# Tuning an antibody Fv against SBDS

The target was the ribosome maturation protein SBDS.

Target sequence, whose residues carry no prefix below: PCCSQALEVIRQLKESMEIQRAHMRLRLVLPAKEAKRLKEKLKPLLQVVESEDFDEELEMVVLVDPGCFREIDELIRCETKGRGSLEVLNLKDVEEGEEKF

Starting Fv, with heavy (H:) and light (L:) chains each numbered sequentially: VH: DVQLQESGPSLVKPSQTLSLTCSVTGDSVTRGRWSWIRKFPGNRLEYMGYVDYKGDPYYNPSLKSRISITRDTSKNQYYLDLNSVTTEDTATYYCANLRRQYWGQGTLVTVSA VL: DIVLTQSPATLSVTPGNSVSLSCRASQSIHSSLHWYQQKSHESPRLLIKYADVLLSGIPSRFRGRGRGTRFRLSINSVETEDFGMYFCQQSSSLPYTFGGGTKLEIK

Modelled complex:
Amino acid sequence: PCCSQALEVIRQLKESMEIQRAHMRLRLVLPAKEAKRLKEKLKPLLQVVESEDFDEELEMVVLVDPGCFREIDELIRCETKGRGSLEVLNLKDVEEGEEKF
Amino acid sequence: DVQLQESGPSLVKPSQTLSLTCSVTGDSVTRGRWSWIRKFPGNRLEYMGYVDYKGDPYYNPSLKSRISITRDTSKNQYYLDLNSVTTEDTATYYCANLRRQYWGQGTLVTVSA
Amino acid sequence: DIVLTQSPATLSVTPGNSVSLSCRASQSIHSSLHWYQQKSHESPRLLIKYADVLLSGIPSRFRGRGRGTRFRLSINSVETEDFGMYFCQQSSSLPYTFGGGTKLEIK
């Protein structure tokens, strides 16, 4: 399920470039205090959790629908009061598979 | 400017306990996971375990109950104890923090009669 | 444990030529594969995190790719400072594991 902001972003991407099954790969770093609660709020927005590593901060590498990017970014910034971070690593297909060489 | 420095004996006899210290400057051992990693002759690397920000350890099951990783926050140090060593424990031992990419220079420990 | 198999074990190259190193995982690790360089008498140096993200300060001639179980590290136009050992490492599950390494040496 896409959020309302996600629907608008998807439409804009289709207008400016050909995107059919692209996803964004993100690295999220969430402060420990907010990590558990924020992870639960983020869960429905994440397609694949590629890694999860809890240290003094929760580090996640995830695949998300580009249409949910803004909601994810806003949720992290608001809930952590700017202490959390989000890094866009690259665009990937939805289905995980081996890259052929 | 963060530095990790391994210290301890370079020669240990079989059946004894190998004890190493990692001294950390420029960051706190209360931040993140502080690991021990060793490199055997022949260039094989093994992740041994860590002590985390709460002081809780993780140990590689391959080392079973032989390993202990602890810390002293007042000295900003963390430690490796590996008991009942054999010649197969001869390796270069590194302390490291993988998320922040801090590495010590490594210290060679030889286990020999 | 997740086994990482690197090939070739040794790669001899004349500076200026390009090379590609392989790392294969025994099960899917998604993108949780990292590449290290280790020169003689030095500590490992992280070059690439998460399969294809180049760390700051690492020359752009290094490129990583792969996902799932098959990964490659490419070095375009090898320079003399590039010779040494290269290891892949997975962070998908504990214990973290390393590949057996590829030695890059001058031909």

Every structure and binding effect described here was computed, and none was measured.

## Design 1: H:R33M

H:R33, in CDR-H1, formed a salt bridge with target D53, hydrogen-bonded to the F54 backbone and held D55. Its swap to methionine was predicted to weaken binding, so the starting Fv remained the current lead. The complex could not be modelled reliably. Methionine is long but uncharged, and probably could not satisfy this acidic patch.

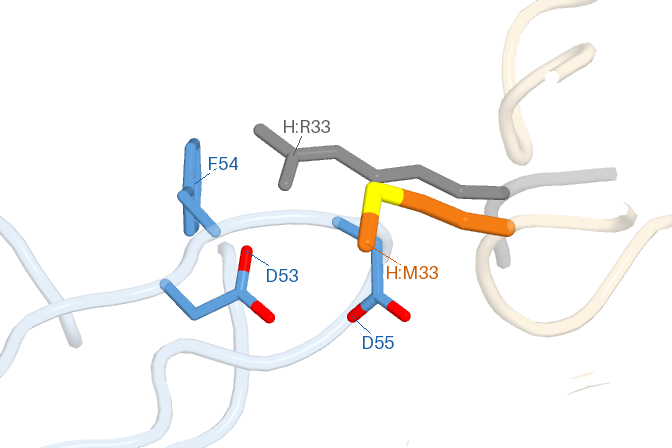
H:R33M beside target D53, F54 and D55, with the old side chain gray, the new one orange and target residues blue. These views use one predicted model apiece and draw its polar contacts as dashes; the text counts only contacts that most of the models share.

## Design 2: H:G32Y and H:R99E

The backbone of H:G32 hydrogen-bonded to target E56, while H:R99 in CDR-H3 paired with D53, E57 and E59. Together, the swaps came out behind in the prediction, with no dependable placement. Glutamate may have been repelled by those acids, or tyrosine may have crowded CDR-H1; the effects could not be separated.

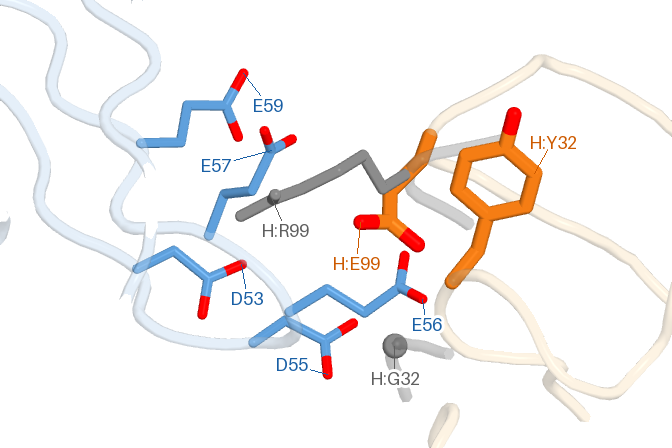
H:G32Y and H:R99E with target D53, D55, E56, E57 and E59.

## Design 3: H:R33N

Asparagine replaced the arginine that engaged target D53, F54 and D55. Predicted affinity was lower, and the binding geometry was uncertain. An amide can donate hydrogen bonds but lacks arginine's reach and charge, so polarity alone seemed insufficient.

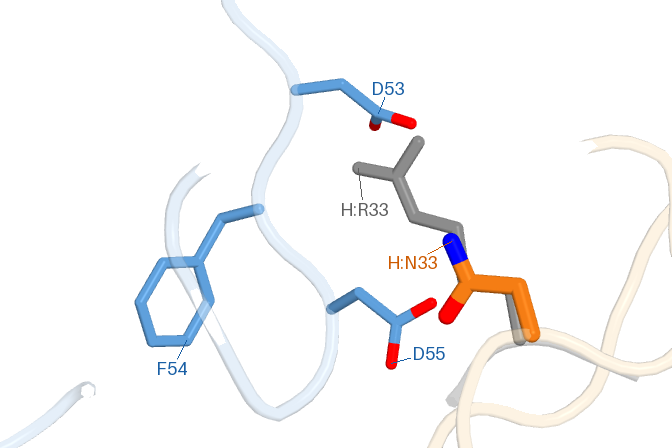
H:R33N near target D53, F54 and D55.

## Design 4: H:R100I

H:R100, in CDR-H3, made a salt bridge with target E56. Isoleucine there was predicted to weaken binding. No trustworthy arrangement emerged, plausibly because a hydrocarbon side chain offers nothing to a carboxylate.

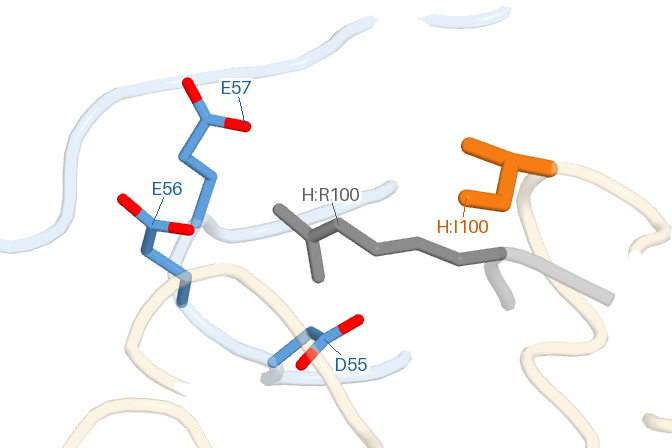
H:R100I with target D55, E56 and E57.

## Design 5: H:L chain partner swap L:L94M

L:L94, in CDR-L3, had no lasting contact with the target. With methionine in its place, the design came out ahead in the prediction and became the current lead, so later designs carried L:M94. Methionine also stayed clear of the target, and the contacts did not explain the gain.

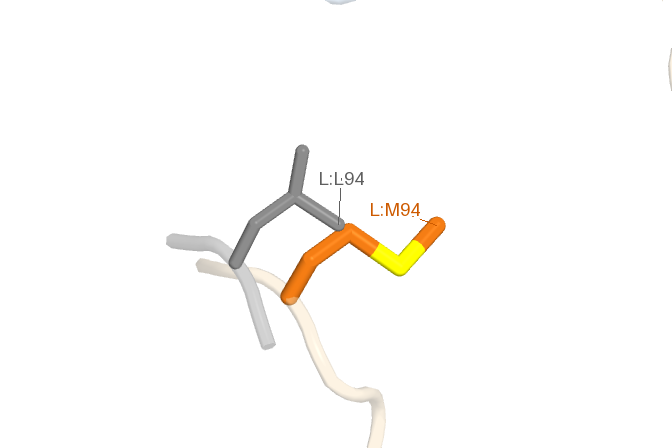
L:L94M, with no target residue close enough to draw.

## Design 6: H:R99G

In the current lead, H:R99 formed salt bridges with target D53 and E59 and lay against D55. Predicted affinity was much lower with glycine, and the Fv could not be placed with confidence. Removing the side chain took away a positive charge among acids and may also have loosened CDR-H3.

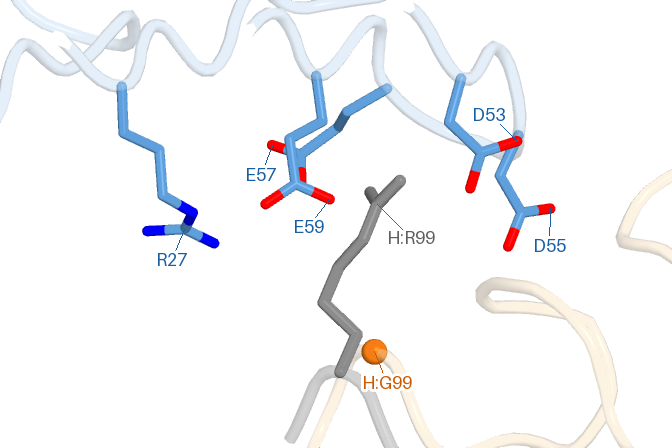
H:R99G amid target R27, D53, D55, E57 and E59.

## Design 7: H:R31Y

H:R31, in CDR-H1, rested against target E56 and paired with its charge. The tyrosine design fell behind in the prediction and yielded no reliable complex. A ring can supply contact surface, but apparently that did not replace the salt bridge.

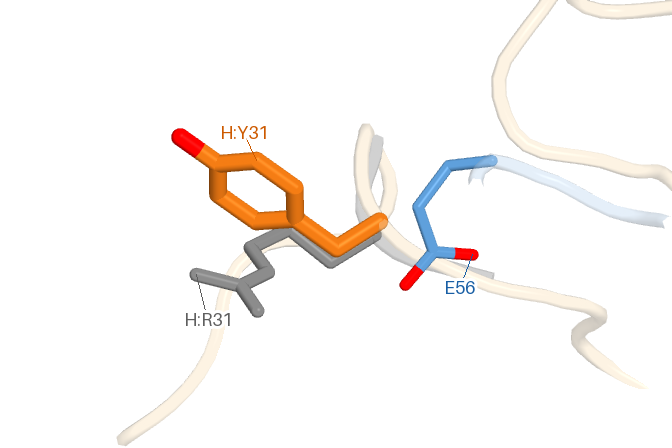
H:R31Y next to target E56.

## Design 8: H:R99K

This swap put lysine in place of the arginine bridging target D53 and E59. Predicted affinity was about the same, and the current lead kept arginine. Lysine preserved the salt bridges but lost the hydrogen bond to the D53 backbone. Elsewhere, L:R67 paired with target E50 while approaching the like-charged R25. Set beside glycine and glutamate, this suggested that H:99 chiefly needed a long, positive side chain.

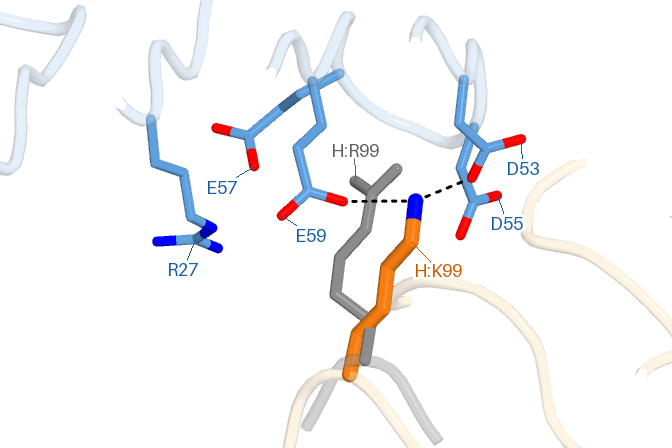
H:R99K among target R27, D53, D55, E57 and E59.

## Design 9: L:S31E and L:S32Y

In CDR-L1, L:S31 hydrogen-bonded to target R25 and E50, and L:S32 only grazed E50 and S51. The double swap was predicted to weaken binding greatly, leaving the docking uncertain. Glutamate may have been repelled by E50, or tyrosine may have been too bulky, but neither was tested alone.

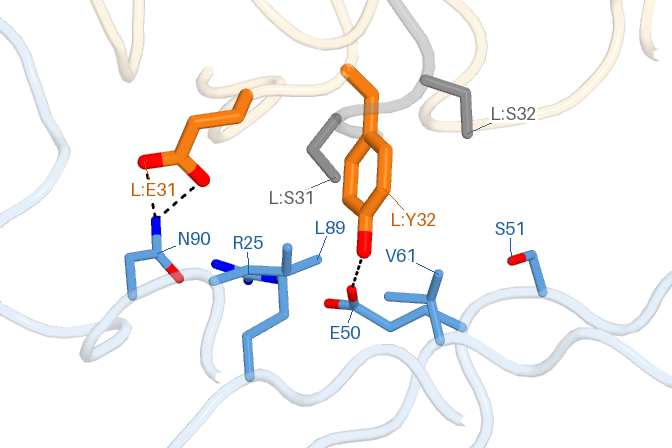
L:S31E and L:S32Y with target R25, E50, S51 and V61.

## Design 10: H:R100S

Serine replaced the CDR-H3 arginine paired with target E56. This design came out far behind in the prediction, without a credible binding mode. Since neither a small polar residue nor the hydrophobic isoleucine had substituted, arginine's charge and reach were probably what mattered.

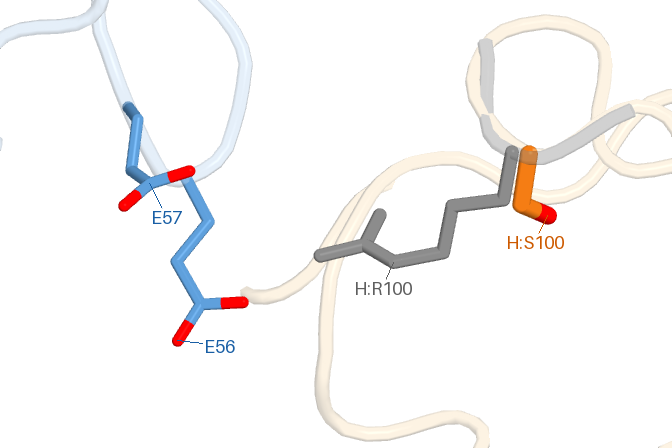
H:R100S near target E56 and E57.

## Design 11: L:Y50K

L:Y50, in CDR-L2, hydrogen-bonded to target E59 and lay against V61 and L89. Lysine gave a much lower predicted affinity, and no convincing complex was modelled. Although it might pair with E59, lysine would probably cover the nonpolar strand residues poorly and bring positive charge near target R27.

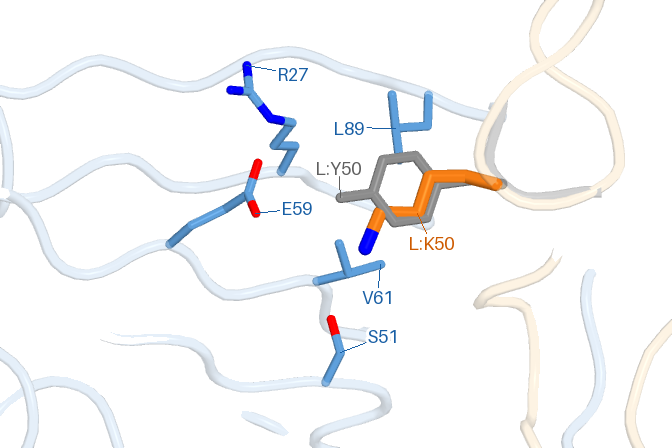
L:Y50K laid onto the earlier design's pose, with target R27, E59, V61 and L89.

## Design 12: H:R31I

Isoleucine took the place of the CDR-H1 arginine that leaned on and paired with target E56. The swap was predicted to weaken binding sharply, and the Fv's position was unresolved. As with tyrosine, the likely cost was the loss of a charged partner for E56.

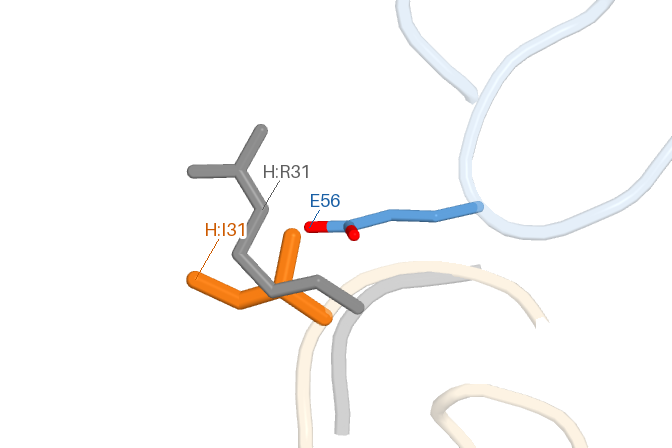
H:R31I beside target E56.

## Design 13: L:S32I

L:S32, which merely brushed target E50 and S51, was swapped to isoleucine. Predicted affinity was higher, and this design became the current lead, carrying L:I32 along with L:M94. Isoleucine nestled against E50, S51 and V61, and L:R67 gained a salt bridge with E50. The branched side chain probably filled space over the target's strands that serine had left empty.

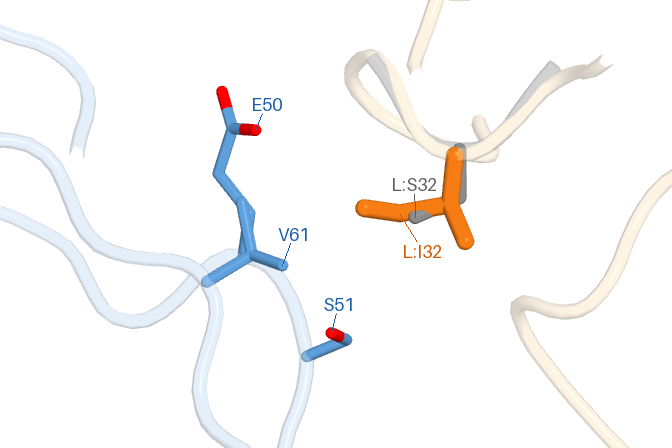
L:S32I with target E50, S51 and V61.

## Design 14: H:Y53N

The ring of H:Y53, in CDR-H2, lay across target D55 and E56. Asparagine came out far behind in the prediction. It touched only E56, and H:R33 lost its backbone hydrogen bond to D55. New links from H:R99 to E57 and from the L:G66 backbone to E99 did not compensate. The broad ring probably helped seat the target's acidic loop.

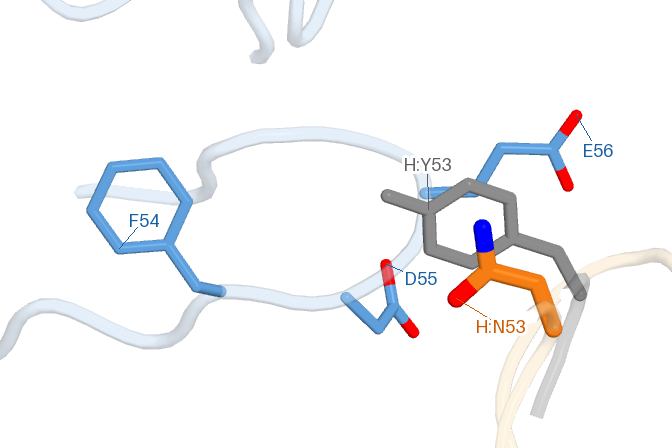
H:Y53N near target F54, D55 and E56.

## Design 15: H:R33T and H:D52E

H:R33 held target D53, F54 and D55, while H:D52 in CDR-H2 skimmed D55. Swapping both was predicted to weaken binding severely, and no reliable placement was found. Threonine removed the charge that methionine and asparagine had also lacked, and glutamate may have pushed an acid closer to D55. Their shares of the loss were unknown.

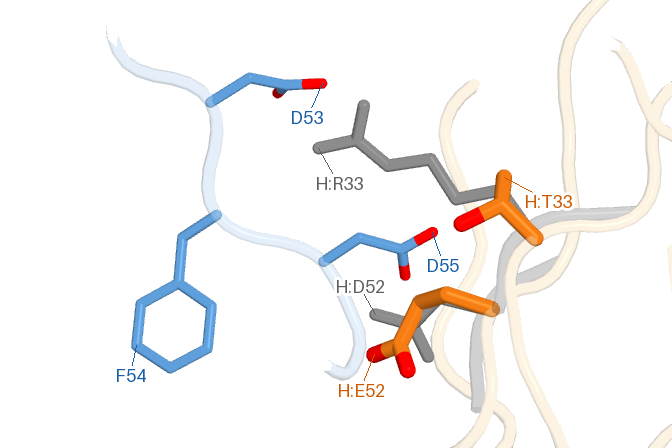
H:R33T and H:D52E laid onto the earlier design's pose, with target D53, F54 and D55.

## Design 16: H:R99G

Glycine was tried again, now alongside L:I32. Here H:R99 paired with target D53 and E59, hydrogen-bonded to the D53 and E57 backbones and sat near the like-charged R27. Predicted affinity was lower than for the current lead. Glycine made no persistent contact, and the bridge from L:R67 to E50 disappeared. Arginine's attraction to the acids apparently outweighed any repulsion from R27.

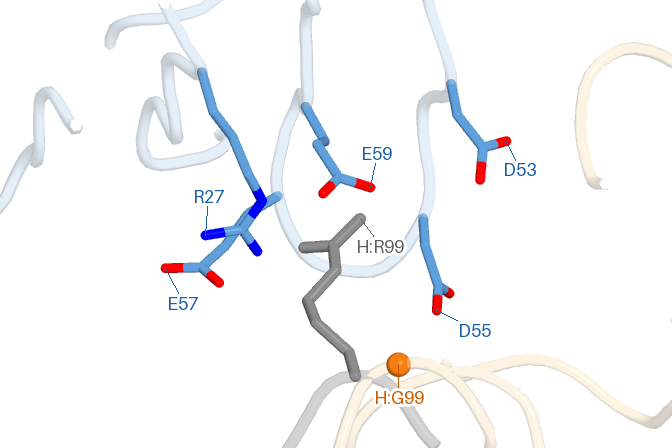
H:R99G with target R27, D53, D55, E57 and E59.

## Design 17: H:D52N and H:D56S

In CDR-H2, H:D52 made only glancing contact with target D55, and H:D56 had no consistent partner. The pair of swaps was predicted to strengthen binding, and both entered the current lead. H:N52 rested against D55 and hydrogen-bonded to it, while H:S56 stayed out of contact.

H:R33 traded its backbone-mediated hydrogen bonds with F54 and D55 for a salt bridge with D55. H:R99 exchanged its D53 bridge for one with E57, and L:D52 paired with target K92. Removing negative charge near an acidic loop probably helped, though neither swap could be credited alone.

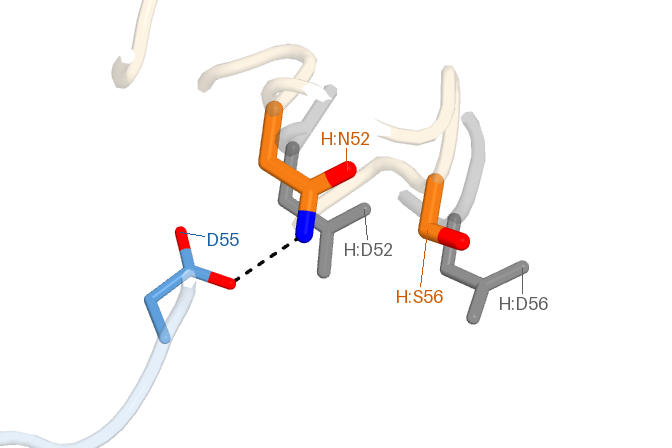
H:D52N and H:D56S with target D55.

## What the predictions favored

Design 17, carrying H:D52N, H:D56S, L:S32I and L:L94M, was the best overall. Its predicted affinity was much higher than that of the starting Fv, although its interface was modelled with only moderate confidence.

Final sequence: VH: DVQLQESGPSLVKPSQTLSLTCSVTGDSVTRGRWSWIRKFPGNRLEYMGYVNYKGSPYYNPSLKSRISITRDTSKNQYYLDLNSVTTEDTATYYCANLRRQYWGQGTLVTVSA VL: DIVLTQSPATLSVTPGNSVSLSCRASQSIHSILHWYQQKSHESPRLLIKYADVLLSGIPSRFRGRGRGTRFRLSINSVETEDFGMYFCQQSSSMPYTFGGGTKLEIK

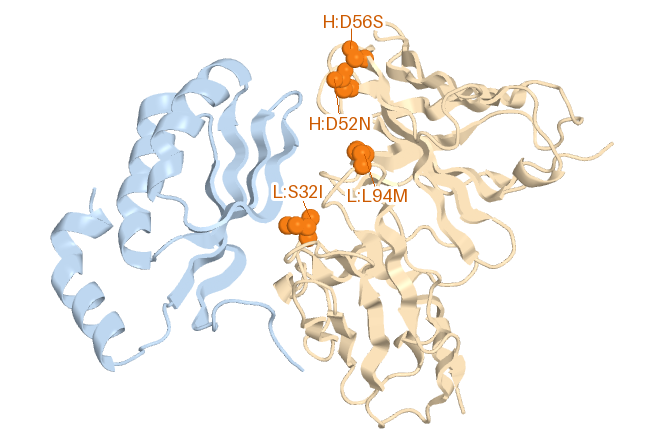
The whole final complex, with the target pale blue, the binder pale orange and side chains that differ from the start as orange spheres.

Against the target's acidic stretch from D53 to E59, the predictions favored arginine at H:33, arginine or lysine at H:99, and a broad tyrosine ring at H:53. They also favored keeping H:R31 and H:R100, although neither retained a steady contact in the final model. Neutral polar residues at H:52 and H:56 were preferred as a pair to aspartates.

On the target's strands, the predictions favored shape and nonpolar contact: isoleucine at L:32 over V61, and tyrosine at L:50 covering V61 and L89 while hydrogen-bonding to E59. L:S31 linked R25 and E50. Further contacts, never varied, included L:D52 with R25 and K92, L:K49 with E87, and light-chain framework arginines around F101.

The changes to avoid, by these predictions, were neutralizing the heavy-chain arginines facing the acidic stretch and replacing either tyrosine with a smaller or charged side chain. Adding or extending acids near target carboxylates also looked unfavorable, though that evidence came only from combined swaps.